# Designing a nanobody against a YlmC/YmxH-family sporulation protein, edit by edit

The target is a sporulation protein of the YlmC/YmxH family from *Caldibacillus debilis*; the sequence used may be one domain of it. The binder is a nanobody, a single antibody domain that reaches its target mainly through three loops, CDR1, CDR2 and CDR3.

Target sequence: MYFFQLQAKEIINMTDGRRLGVVVDLDIEPESGKIKSLIVRKRFSLRNRKDGKEEYVIPWSGILKIGEDVLFVRLNDGGKRKI

Starting nanobody: QVQLVESGGGLVQAGGSLRLSCAASGSVSIIYSRGWYRQAPGKQRELVAAIFRDGETDYADSVKGRFTISRDNAKNTVYLQMNSLKPGDTAVYYCNLFGENGKELVLYWGQGTQVTVSS

Predicted structure:
């Protein structure tokens, strides 16, 4: 799977049933090359210009299911970070 | 647009059973998941069970072996069979539907049904 395909998916937090956005970056462990986390941000729009600066850090272990158009994750409320 | 209506909640003794239903009125082009969530007073809403498009299911650890999610696509309805109920299962139960209409991703929530388990 190419990174562009991963970025095309909408990220759904199954913990609270909310849409988190899309993958914008990866946190990679350089020694192993493993993906530690996905960095997720809401899609930019005029309605959510302020929210476009909020990011979620989703550990790879938090991925529940990878679908064609969506990525289901379990993320507790502590994953949010502000840019 | 789609409306989700939960039913089947009520008061039940510990060890008892309830079956919740969530009927969807209207239609979506694609359903990616149907789920049951619950929220007790003073707590955050939590996932109870989900069923995905391919029929795979996921459960909270606290309900595994006691609760079963199922669906009837012809009736556009999802069910939650709750067995061996405990006082800790007391909450408002909500269903949701995540899907797609045309090119737009959509998320719908029901209004909730109260489940109260007395000891």
């Amino acid at each position: 799977m190419y990174f562009f395909q991963l970025q095309a998916k909408e990220i759904i937090n199954m913990t609270d049933g909310r849409r988190l956005g899309v993958v914008v970056d990866l946190d990679i462990e350089p020694e192993s090359g493993k993906i530690k986390s996905l960095i997720v941000r809401k899609r930019f729009s005029l309605r959510n210009r302020k929210d476009g600066k909020e990011e979620y850090v989703i550990p790879w272990s938090g991925i529940l299911k990878i679908g064609e158009d969506v990525l289901f994750v379990r993320l507790n409320d502590g994953g949010k970070r502000k840019i | 647009q789609v409306q989700l209506v939960e039913s089947g909640g009520g008061l039940v003794q510990a060890g008892g059973s309830l079956r919740l239903s969530c009927a969807a009125s209207g239609s979506v082009s694609i359903i990616y998941s149907r789920g049951w969530y619950r929220q007790a007073p003073g707590k955050q809403r939590e996932l109870v069970a989900a069923i995905f498009r391919d029929g795979e299911t996921d459960y909270a650890d606290s309900v595994k072996g006691r609760f079963t999610i199922s669906r009837d696509n012809a009736k556009n309805t999802v069910y939650l069979q709750m067995n061996s109920l405990k006082p800790g299962d007391t909450a408002v139960y909500y269903c949701n539907l995540f899907g797609e209409n045309g090119k737009e991703l959509v998320l719908y929530w029901g209004q909730g049904t109260q489940v109260t388990v007395s000891s």

Everything below, structures and binding outcomes alike, was computed; nothing here was measured in a laboratory. Residues are counted straight along each chain, not by an antibody numbering scheme.

The site on the target is a patch of β-strands edged by loops. Ile12, Leu64, Val70 and Phe72 offer greasy surface on the strands, and Met14 adds more from a loop. Charge surrounds them: Glu10, Arg18, Arg19, Lys65 and Arg74 on strands, Asp16, Glu68 and Asp69 in loops.

In the starting model, the binder's Phe52 (CDR2) and Phe98 (CDR3) covered much of the greasy surface. CDR2 acids paired with the target's Lys65 and Arg74, while Tyr32 (CDR1) hydrogen-bonded to its Asp69. The binder's framework helped too: Tyr37 and Arg45 hydrogen-bonded to the target's backbone at Met14 and Asp16, and Leu47 and Trp109 rested against Met14 and Gly17.

Each round tried one or more edits on the reference, meaning the best design so far.

## Round 1: Tyr32→Phe and Asp54→Thr

In CDR1, Tyr32 hydrogen-bonded to the target's Asp69 and lay against Val70. In CDR2, Asp54 formed a salt bridge with the target's Lys65. Tyr32→Phe with Asp54→Thr: probably a looser binder than the reference, by the model's estimate. The starting design stayed the reference. The variant could not be placed reliably, so there are no new contacts to read. Both edits removed polar groups that had partners, a plausible cause, but their shares can't be separated.

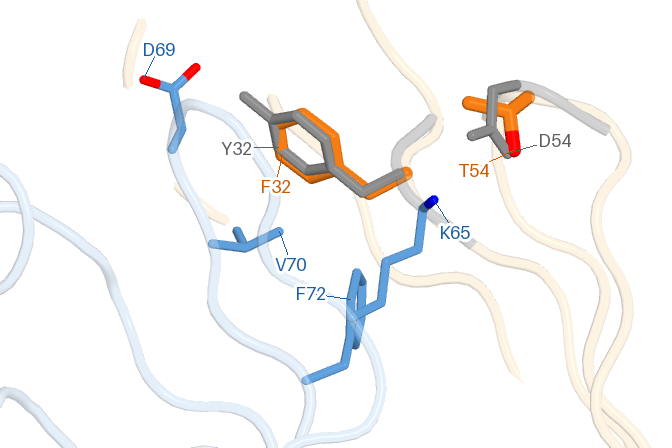
Tyr32→Phe and Asp54→Thr near the target's Lys65, Asp69, Val70 and Phe72, with the old side chains gray, the new ones orange and the target's residues blue. Only one of the repeated predictions is pictured each time, with dashes for its possible hydrogen bonds; the text follows the consensus of the predictions, so the two can differ.

## Round 2: Ser33→Gly and Asp54→Asn

Ser33, in CDR1, sat against the target's Phe72; Asp54 was again the partner of Lys65. With Ser33→Gly and Asp54→Asn, the binder's predicted association with the target seemed to deteriorate, and the reference stood. Once more the model offered no dependable placement. Asparagine is close to aspartate in size but has no charge to offer a lysine, and glycine has no side chain to set against Phe72. Either change could have contributed.

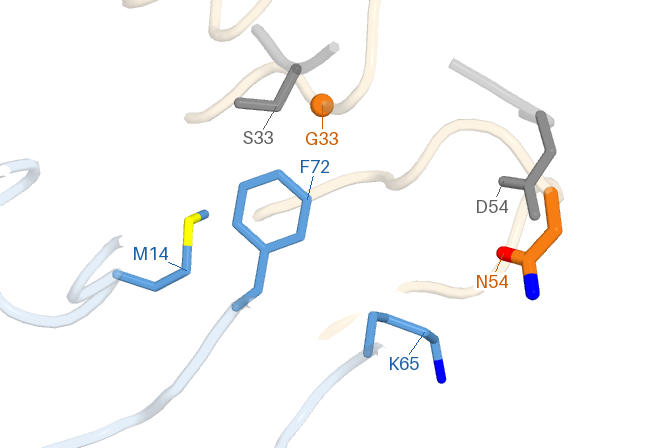
Ser33→Gly and Asp54→Asn near the target's Met14, Lys65 and Phe72.

## Round 3: Leu105→Phe and Leu107→Thr

Both residues belong to CDR3. Leu105 touched the target's Glu10, and its backbone hydrogen-bonded to Arg19. Leu107 only grazed Gly17. Modeling suggested that, upon Leu105→Phe and Leu107→Thr, the binder gained affinity for the target, and this variant became the reference. Phe105 kept the old contacts and also lay against the side of Arg19, while Thr107 touched no more than Leu107 had. The larger ring at 105 is therefore the likelier source of the gain, though the edits were not tested apart.

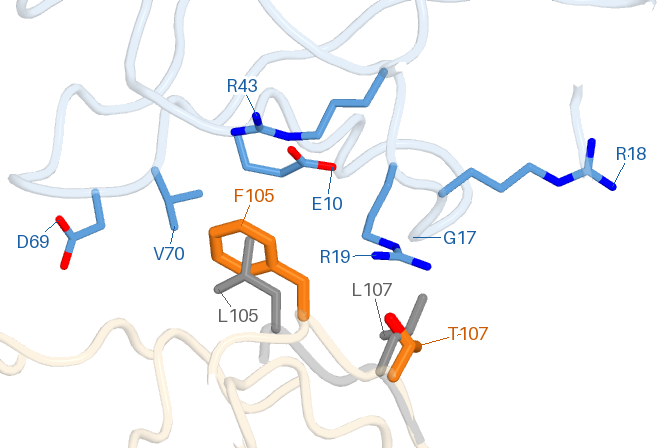
Leu105→Phe and Leu107→Thr near the target's Glu10, Gly17, Arg18, Arg19, Arg43, Asp69 and Val70.

## Round 4: Ala50→His and Asp58→Leu

These two sit in CDR2. Ala50 made slight contact with the target's Met14. Asp58 touched Leu64 and formed a salt bridge with Arg74. With Ala50→His and Asp58→Leu in place, binding was expected to increase relative to the reference, and the pair was carried forward. His50 and Leu58 both settled against Met14, and Phe98 now reached Met14 and Gly17 as well. The model apparently favored more contact around Met14 over the salt bridge to Arg74, though the two edits can't be credited separately.

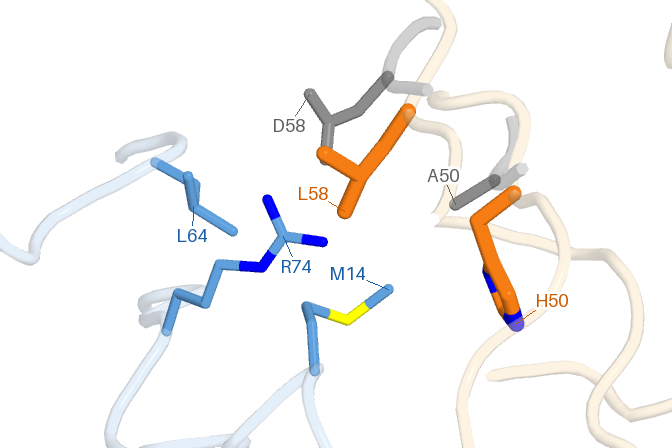
Ala50→His and Asp58→Leu near the target's Met14, Leu64 and Arg74.

## Round 5: Ser33→Ala and Val106→Gly

Ser33 still lay against the target's Phe72, while Val106, in CDR3, had no lasting contact with the target. Our model suggested that Ser33→Ala with Val106→Gly does not affect recognition of the target, so the reference was unchanged. Ala33 kept the contact with Phe72, Gly106 brushed Arg19, and the neighboring Thr107 now rested on Arg19. Serine's hydroxyl had no target partner in the model, which may be why losing it cost nothing visible.

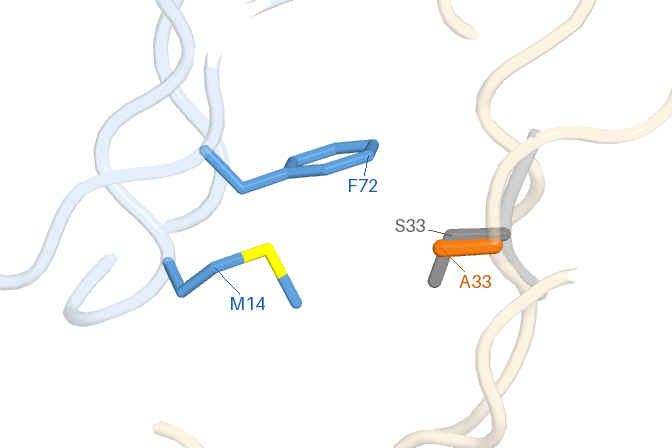
Ser33→Ala near the target's Met14 and Phe72.

## Round 6: Ser33→Ala, Glu56→Asp and Val106→Gly

The previous pair returned with a third edit, in CDR2, where Glu56 formed a salt bridge with the target's Lys65. Against the reference, the trio was predicted to leave the binder unchanged, and it was not carried forward. Asp56 kept the salt bridge, and the contacts at 33, 106 and 107 matched those of the round before. Aspartate carries the same charge on a shorter side chain, and here either length seemed to serve.

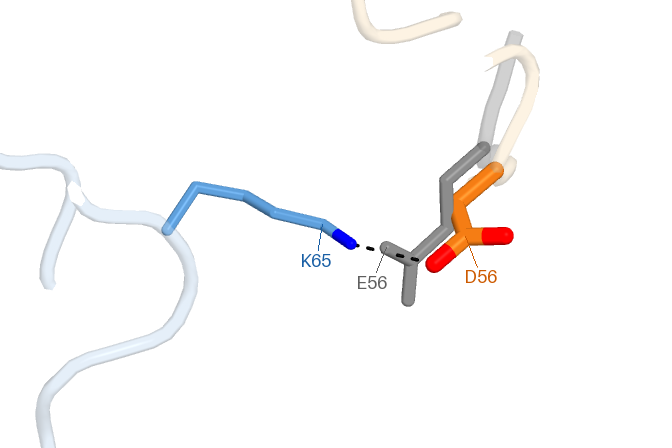
Glu56→Asp beside the target's Lys65.

## Round 7: Phe52→Trp and Phe105→Tyr

In CDR2, Phe52 lay over the target's Met14, Lys65 and Phe72. In CDR3, Phe105 covered Glu10, Ile12, Arg19 and Val70. Phe52→Trp with Phe105→Tyr: probably a much looser binder than the reference, which stayed in place. Trp52 touched everything Phe52 had, plus Leu64. Tyr105 lost Glu10 and Arg19 but met Phe72. Elsewhere, Tyr32 lost its hydrogen bond to Asp69, Ser33 its contact with Phe72, and Tyr37 its hydrogen bond to Gly17's backbone. The added bulk may have shifted the binder, but neither edit can be blamed alone.

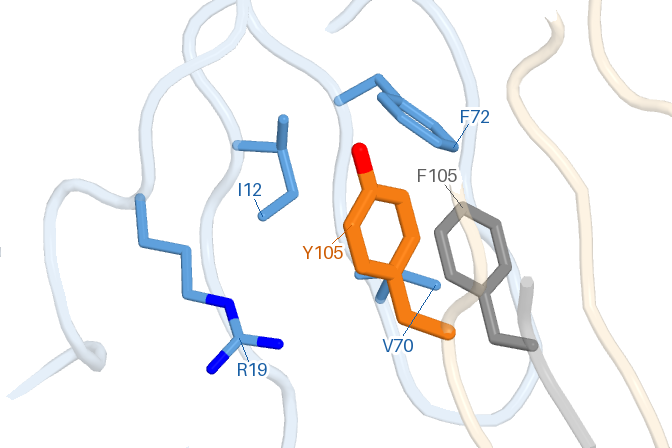
Phe105→Tyr near the target's Ile12, Arg19, Val70 and Phe72, with the old binder laid onto the new pose.

## Round 8: Ile30→Arg and Glu56→Asp

Ile30, in CDR1, had no steady contact with the target; Glu56 was paired with Lys65. With Ile30→Arg and Glu56→Asp, the predicted association seemed to hold, and the reference remained. Arg30 formed salt bridges with the target's Glu68 and Asp69, and Asp56 kept its own with Lys65. The contacts don't explain why the new charge pairs brought no predicted gain.

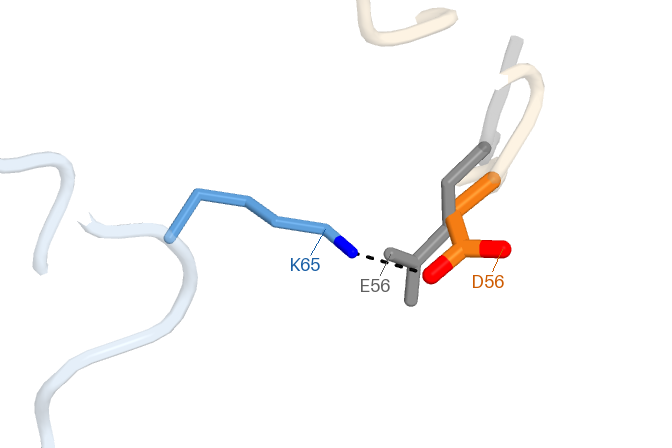
Glu56→Asp beside the target's Lys65.

## Round 9: Asp54→Asn and Phe98→Leu

Asp54 held its salt bridge to the target's Lys65. Phe98, in CDR3, touched Ile12, Met14, Gly17 and Phe72. Modeling suggested that, upon Asp54→Asn and Phe98→Leu, the binder lost a great deal of affinity for the target; the reference stood. Leu98 kept only Met14, and Asn54 made slight contact with Lys65. Tyr32 also lost Phe72, and Phe105 lost Glu10. Leucine's smaller, non-aromatic side chain probably left greasy surface uncovered, but Asp54→Asn came with it.

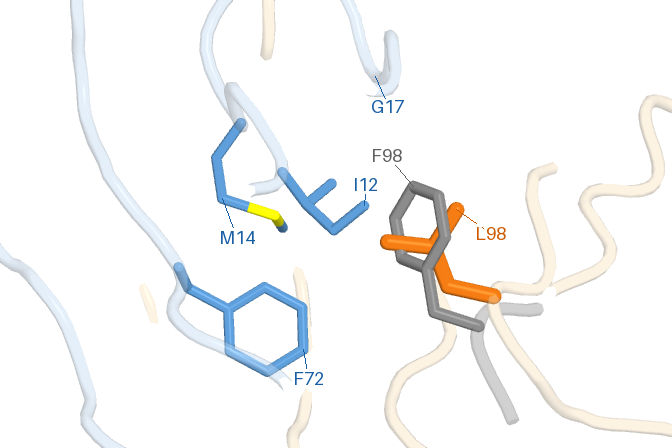
Phe98→Leu near the target's Ile12, Met14, Gly17 and Phe72.

## Round 10: Phe52→Ser and Phe105→Leu

Phe52 and Phe105 were changed together again, with their contacts as described in round 7. Leucine at 105 restored the starting residue. Once Phe52→Ser and Phe105→Leu were made, binding was expected to decrease sharply relative to the reference, which was kept. The model found no trustworthy placement. Serine is small and polar, a poor substitute for a ring on a greasy surface, but the two losses can't be weighed separately.

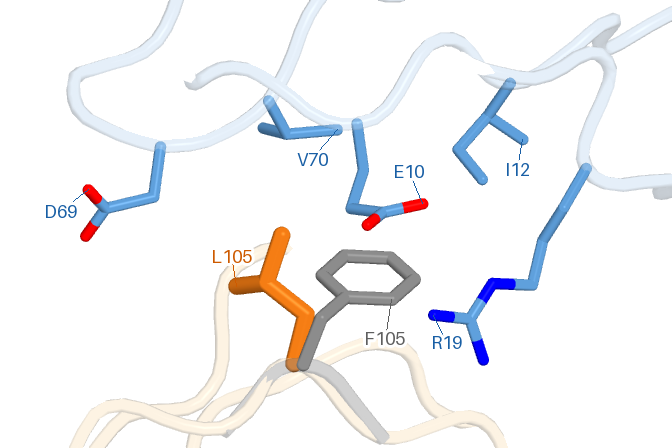
Phe105→Leu near the target's Glu10, Ile12, Arg19, Asp69 and Val70, with the variant laid onto the earlier design's pose.

## Round 11: Phe98→Thr and Phe105→Arg

Both CDR3 phenylalanines were replaced, the first covering the target's Ile12, Met14, Gly17 and Phe72, the second Glu10, Ile12, Arg19 and Val70. Our model suggested that Phe98→Thr with Phe105→Arg severely hinders recognition of the target, and the reference stayed. Thr98 kept only Ile12. Arg105 hydrogen-bonded to Ala8's backbone and still touched Glu10, but came near Arg43, a like charge. Together the edits gave up most of the aromatic cover, the likeliest reason for the drop.

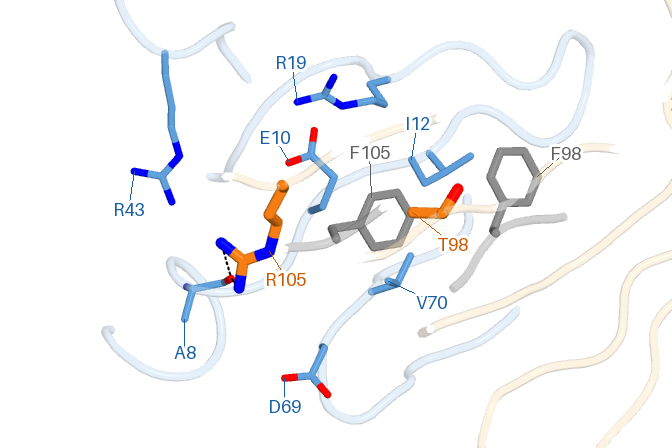
Phe98→Thr and Phe105→Arg near the target's Ala8, Glu10, Ile12, Arg19, Arg43, Asp69 and Val70.

## Round 12: Glu56→Asp, Glu100→Leu and Val106→Gly

Glu56 was paired with the target's Lys65, and Val106 had no steady contact. Glu100, in CDR3, sat close to Asp69, acid facing acid. Against the reference, the trio was predicted to leave the nanobody a better binder, and it became the new reference. Leu100 made only light contact with Asp69, Asp56 kept its salt bridge, and Thr107 rested on Arg19. Phe105's backbone now hydrogen-bonded to Arg19. The other two edits had made no predicted difference alongside Ser33→Ala, so relief of the repulsion at 100 is a reasonable, unproven explanation.

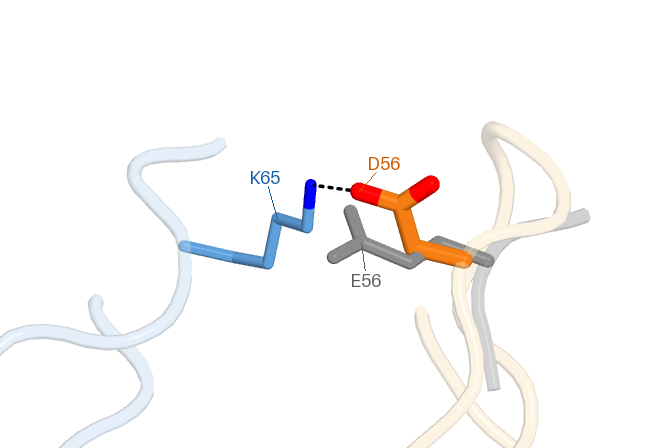
Glu56→Asp beside the target's Lys65.

## Round 13: Tyr32→Val and Phe98→Trp

Tyr32 hydrogen-bonded to the target's Asp69 and touched Val70 and Phe72; Phe98 still covered Ile12, Met14, Gly17 and Phe72. Tyr32→Val with Phe98→Trp: probably a far looser binder than the reference, which was retained. Trp98 touched the same four residues as Phe98. Val32 kept Val70 and Phe72 but lost Asp69, as valine cannot make that hydrogen bond. This loss may matter, though a strained fit of the larger Trp98 can't be excluded.

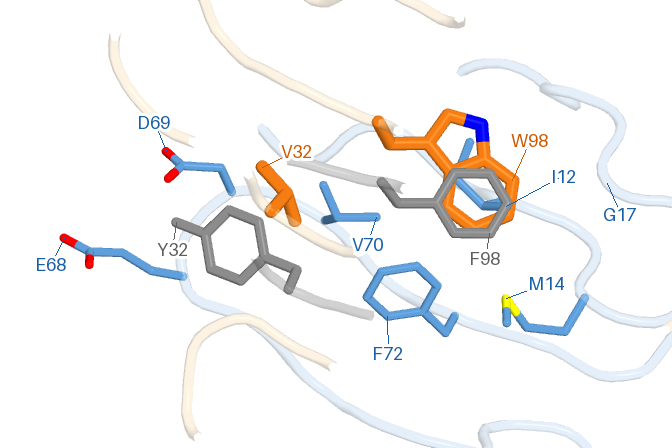
Tyr32→Val and Phe98→Trp near the target's Ile12, Met14, Gly17, Glu68, Asp69, Val70 and Phe72.

## Round 14: Ser33→His, Asp56→Glu and Thr107→Ala

Ser33 touched the target's Phe72, Asp56 paired with Lys65, and Thr107 lay against Arg19. With Ser33→His, Asp56→Glu and Thr107→Ala, the modelled association seemed to deteriorate, and the reference held. His33 gained Met14, and Glu56 kept its salt bridge. Ala107 lost Arg19, while Phe98 left Met14 and Gly17 for Arg19 and Val70. The bulkier His33 may have disturbed its surroundings, but the trio doesn't isolate a cause.

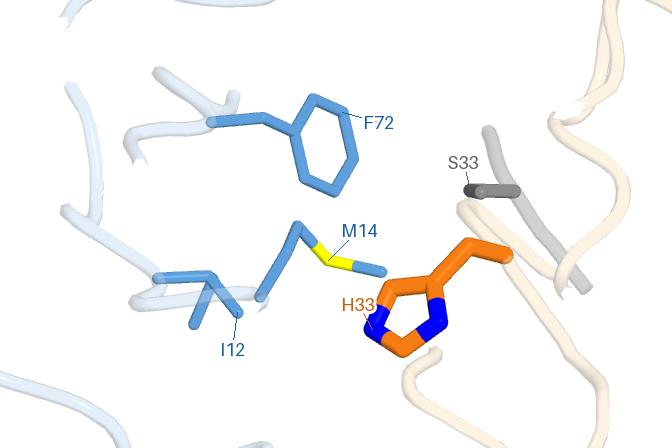
Ser33→His near the target's Ile12, Met14 and Phe72.

## Round 15: Leu58→Pro and Phe105→Tyr

Leu58 rested on the target's Met14. Phe105 covered Glu10, Ile12, Arg19 and Val70, with its backbone hydrogen-bonded to Arg19. Modeling suggested that, upon Leu58→Pro and Phe105→Tyr, the binder lost much of its affinity for the target; the reference stood. Pro58 had no steady contact. Tyr105 kept the backbone hydrogen bond but exchanged Ile12 and Arg19's side for Asp69. Tyrosine's added hydroxyl may suit this greasy spot poorly, though the loss at 58 is an equally open explanation.

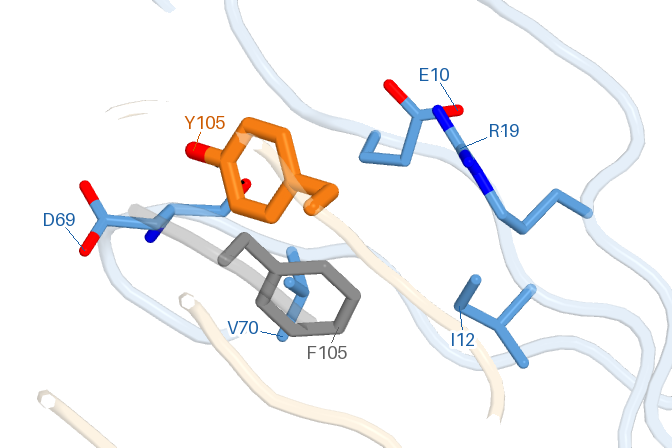
Phe105→Tyr near the target's Glu10, Ile12, Arg19, Asp69 and Val70.

## Round 16: Ser33→Val and Phe105→Val

Ser33 again faced the target's Phe72, and Phe105 made the contacts just described. Once Ser33→Val and Phe105→Val were made, binding was expected to fall far below that of the reference, which was kept. No placement was reliable enough to interpret. Valine is much smaller than phenylalanine and lacks a ring, so lost cover at 105 is a fair suspicion, with the part played by Val33 unknown.

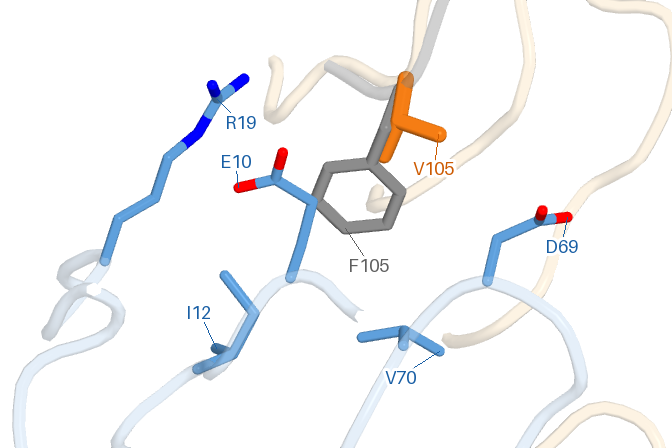
Phe105→Val near the target's Glu10, Ile12, Arg19, Asp69 and Val70, with the variant laid onto the earlier design's pose.

## Round 17: Asp54→Asn and Phe98→Tyr

Asp54 held the target's Lys65, and Phe98 covered Ile12, Met14, Gly17 and Phe72. Our model suggested that Asp54→Asn with Phe98→Tyr does not affect recognition of the target, and the reference was unchanged. Tyr98 kept Ile12, Gly17 and Phe72, lost Met14, and hydrogen-bonded to Gly17's backbone. Asn54 made only slight contact with Lys65. Set beside round 9, which had the same edit at 54, this suggests that an aromatic ring at 98 matters.

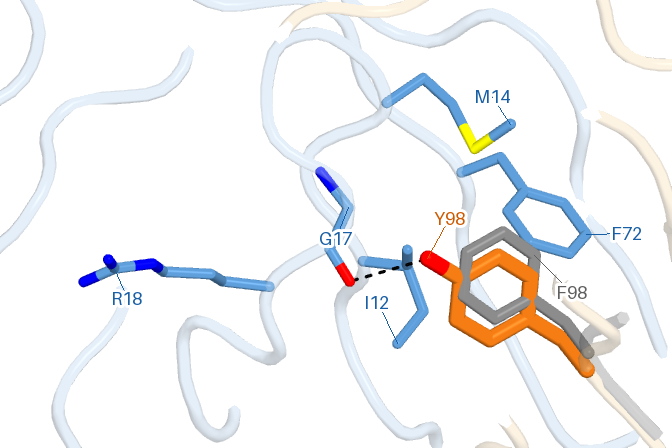
Phe98→Tyr near the target's Ile12, Met14, Gly17, Arg18 and Phe72.

## Round 18: Tyr32→Trp and Asp56→Ser

Tyr32 hydrogen-bonded to the target's Asp69, and Asp56 formed its salt bridge with Lys65. Against the reference, Tyr32→Trp with Asp56→Ser was predicted to leave the binder unchanged, so it was not carried forward. Trp32 kept the hydrogen bond to Asp69 and spread onto Gly67 and Glu68, while Ser56 hydrogen-bonded to Lys65. Tryptophan, like tyrosine, is aromatic and can hydrogen-bond, which may explain the tolerance at 32.

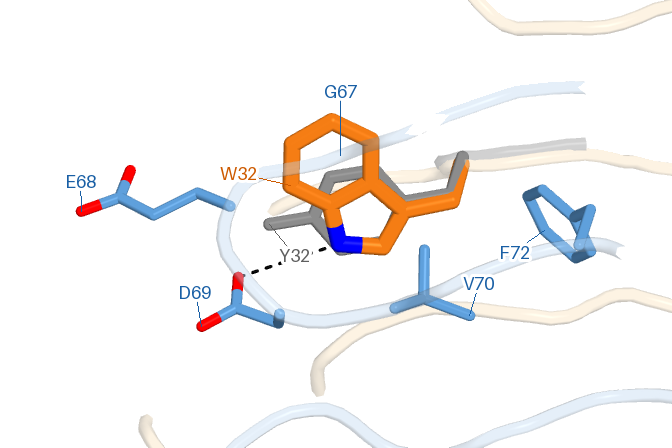
Tyr32→Trp near the target's Gly67, Glu68, Asp69, Val70 and Phe72.

## The best design

The overall best was the round 12 variant, predicted to bind far better than the start. It carries His50, Asp56, Leu58, Leu100, Phe105, Gly106 and Thr107, and its interface was modelled with moderate confidence.

Final nanobody: QVQLVESGGGLVQAGGSLRLSCAASGSVSIIYSRGWYRQAPGKQRELVAHIFRDGDTLYADSVKGRFTISRDNAKNTVYLQMNSLKPGDTAVYYCNLFGLNGKEFGTYWGQGTQVTVSS

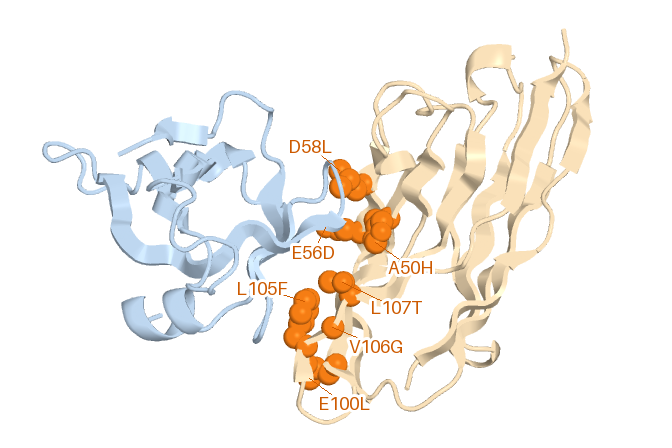
The whole final complex, with the target pale blue, the binder pale orange and the side chains that differ from the start shown as orange spheres.

## What this target wants from a binder

The predictions favor aromatic cover over the greasy strands. Position 105 is the clearest case: phenylalanine arrived with a gain, and every variant that replaced it, with tyrosine, leucine, arginine or valine, was predicted far worse, though always with a second edit. Position 98 also favors a ring. Tyrosine was tolerated and leucine was not, with the same partner edit; tryptophan fell in a poor pair. Phenylalanine is the safe choice at 52, where tryptophan and serine were tried only beside changes at 105.

Position 32 appears to need an aromatic side chain that can hydrogen-bond to the target's Asp69. Tyrosine and tryptophan fit that description; the variants with phenylalanine or valine did worse, each with another edit. Position 33 favors something small: serine and alanine were equivalent, while glycine, histidine and valine appeared only in losing combinations.

Around Met14, His50 and Leu58 worked as a pair, even at the cost of a salt bridge to Arg74, and proline at 58 is best avoided. Near Lys65, aspartate and glutamate looked interchangeable at 56. Serine there, and asparagine at 54, each passed in one neutral pair, so neither salt bridge looks indispensable alone. Near Asp69, the predictions lean against an acid at 100, and new salt bridges from Arg30 added nothing visible. Threonine at 107 is reasonable for its contact with Arg19, but was never isolated.

The framework contacts from Tyr37, Arg45, Leu47 and Trp109 were never edited. Keeping them is the cautious choice, not a tested one.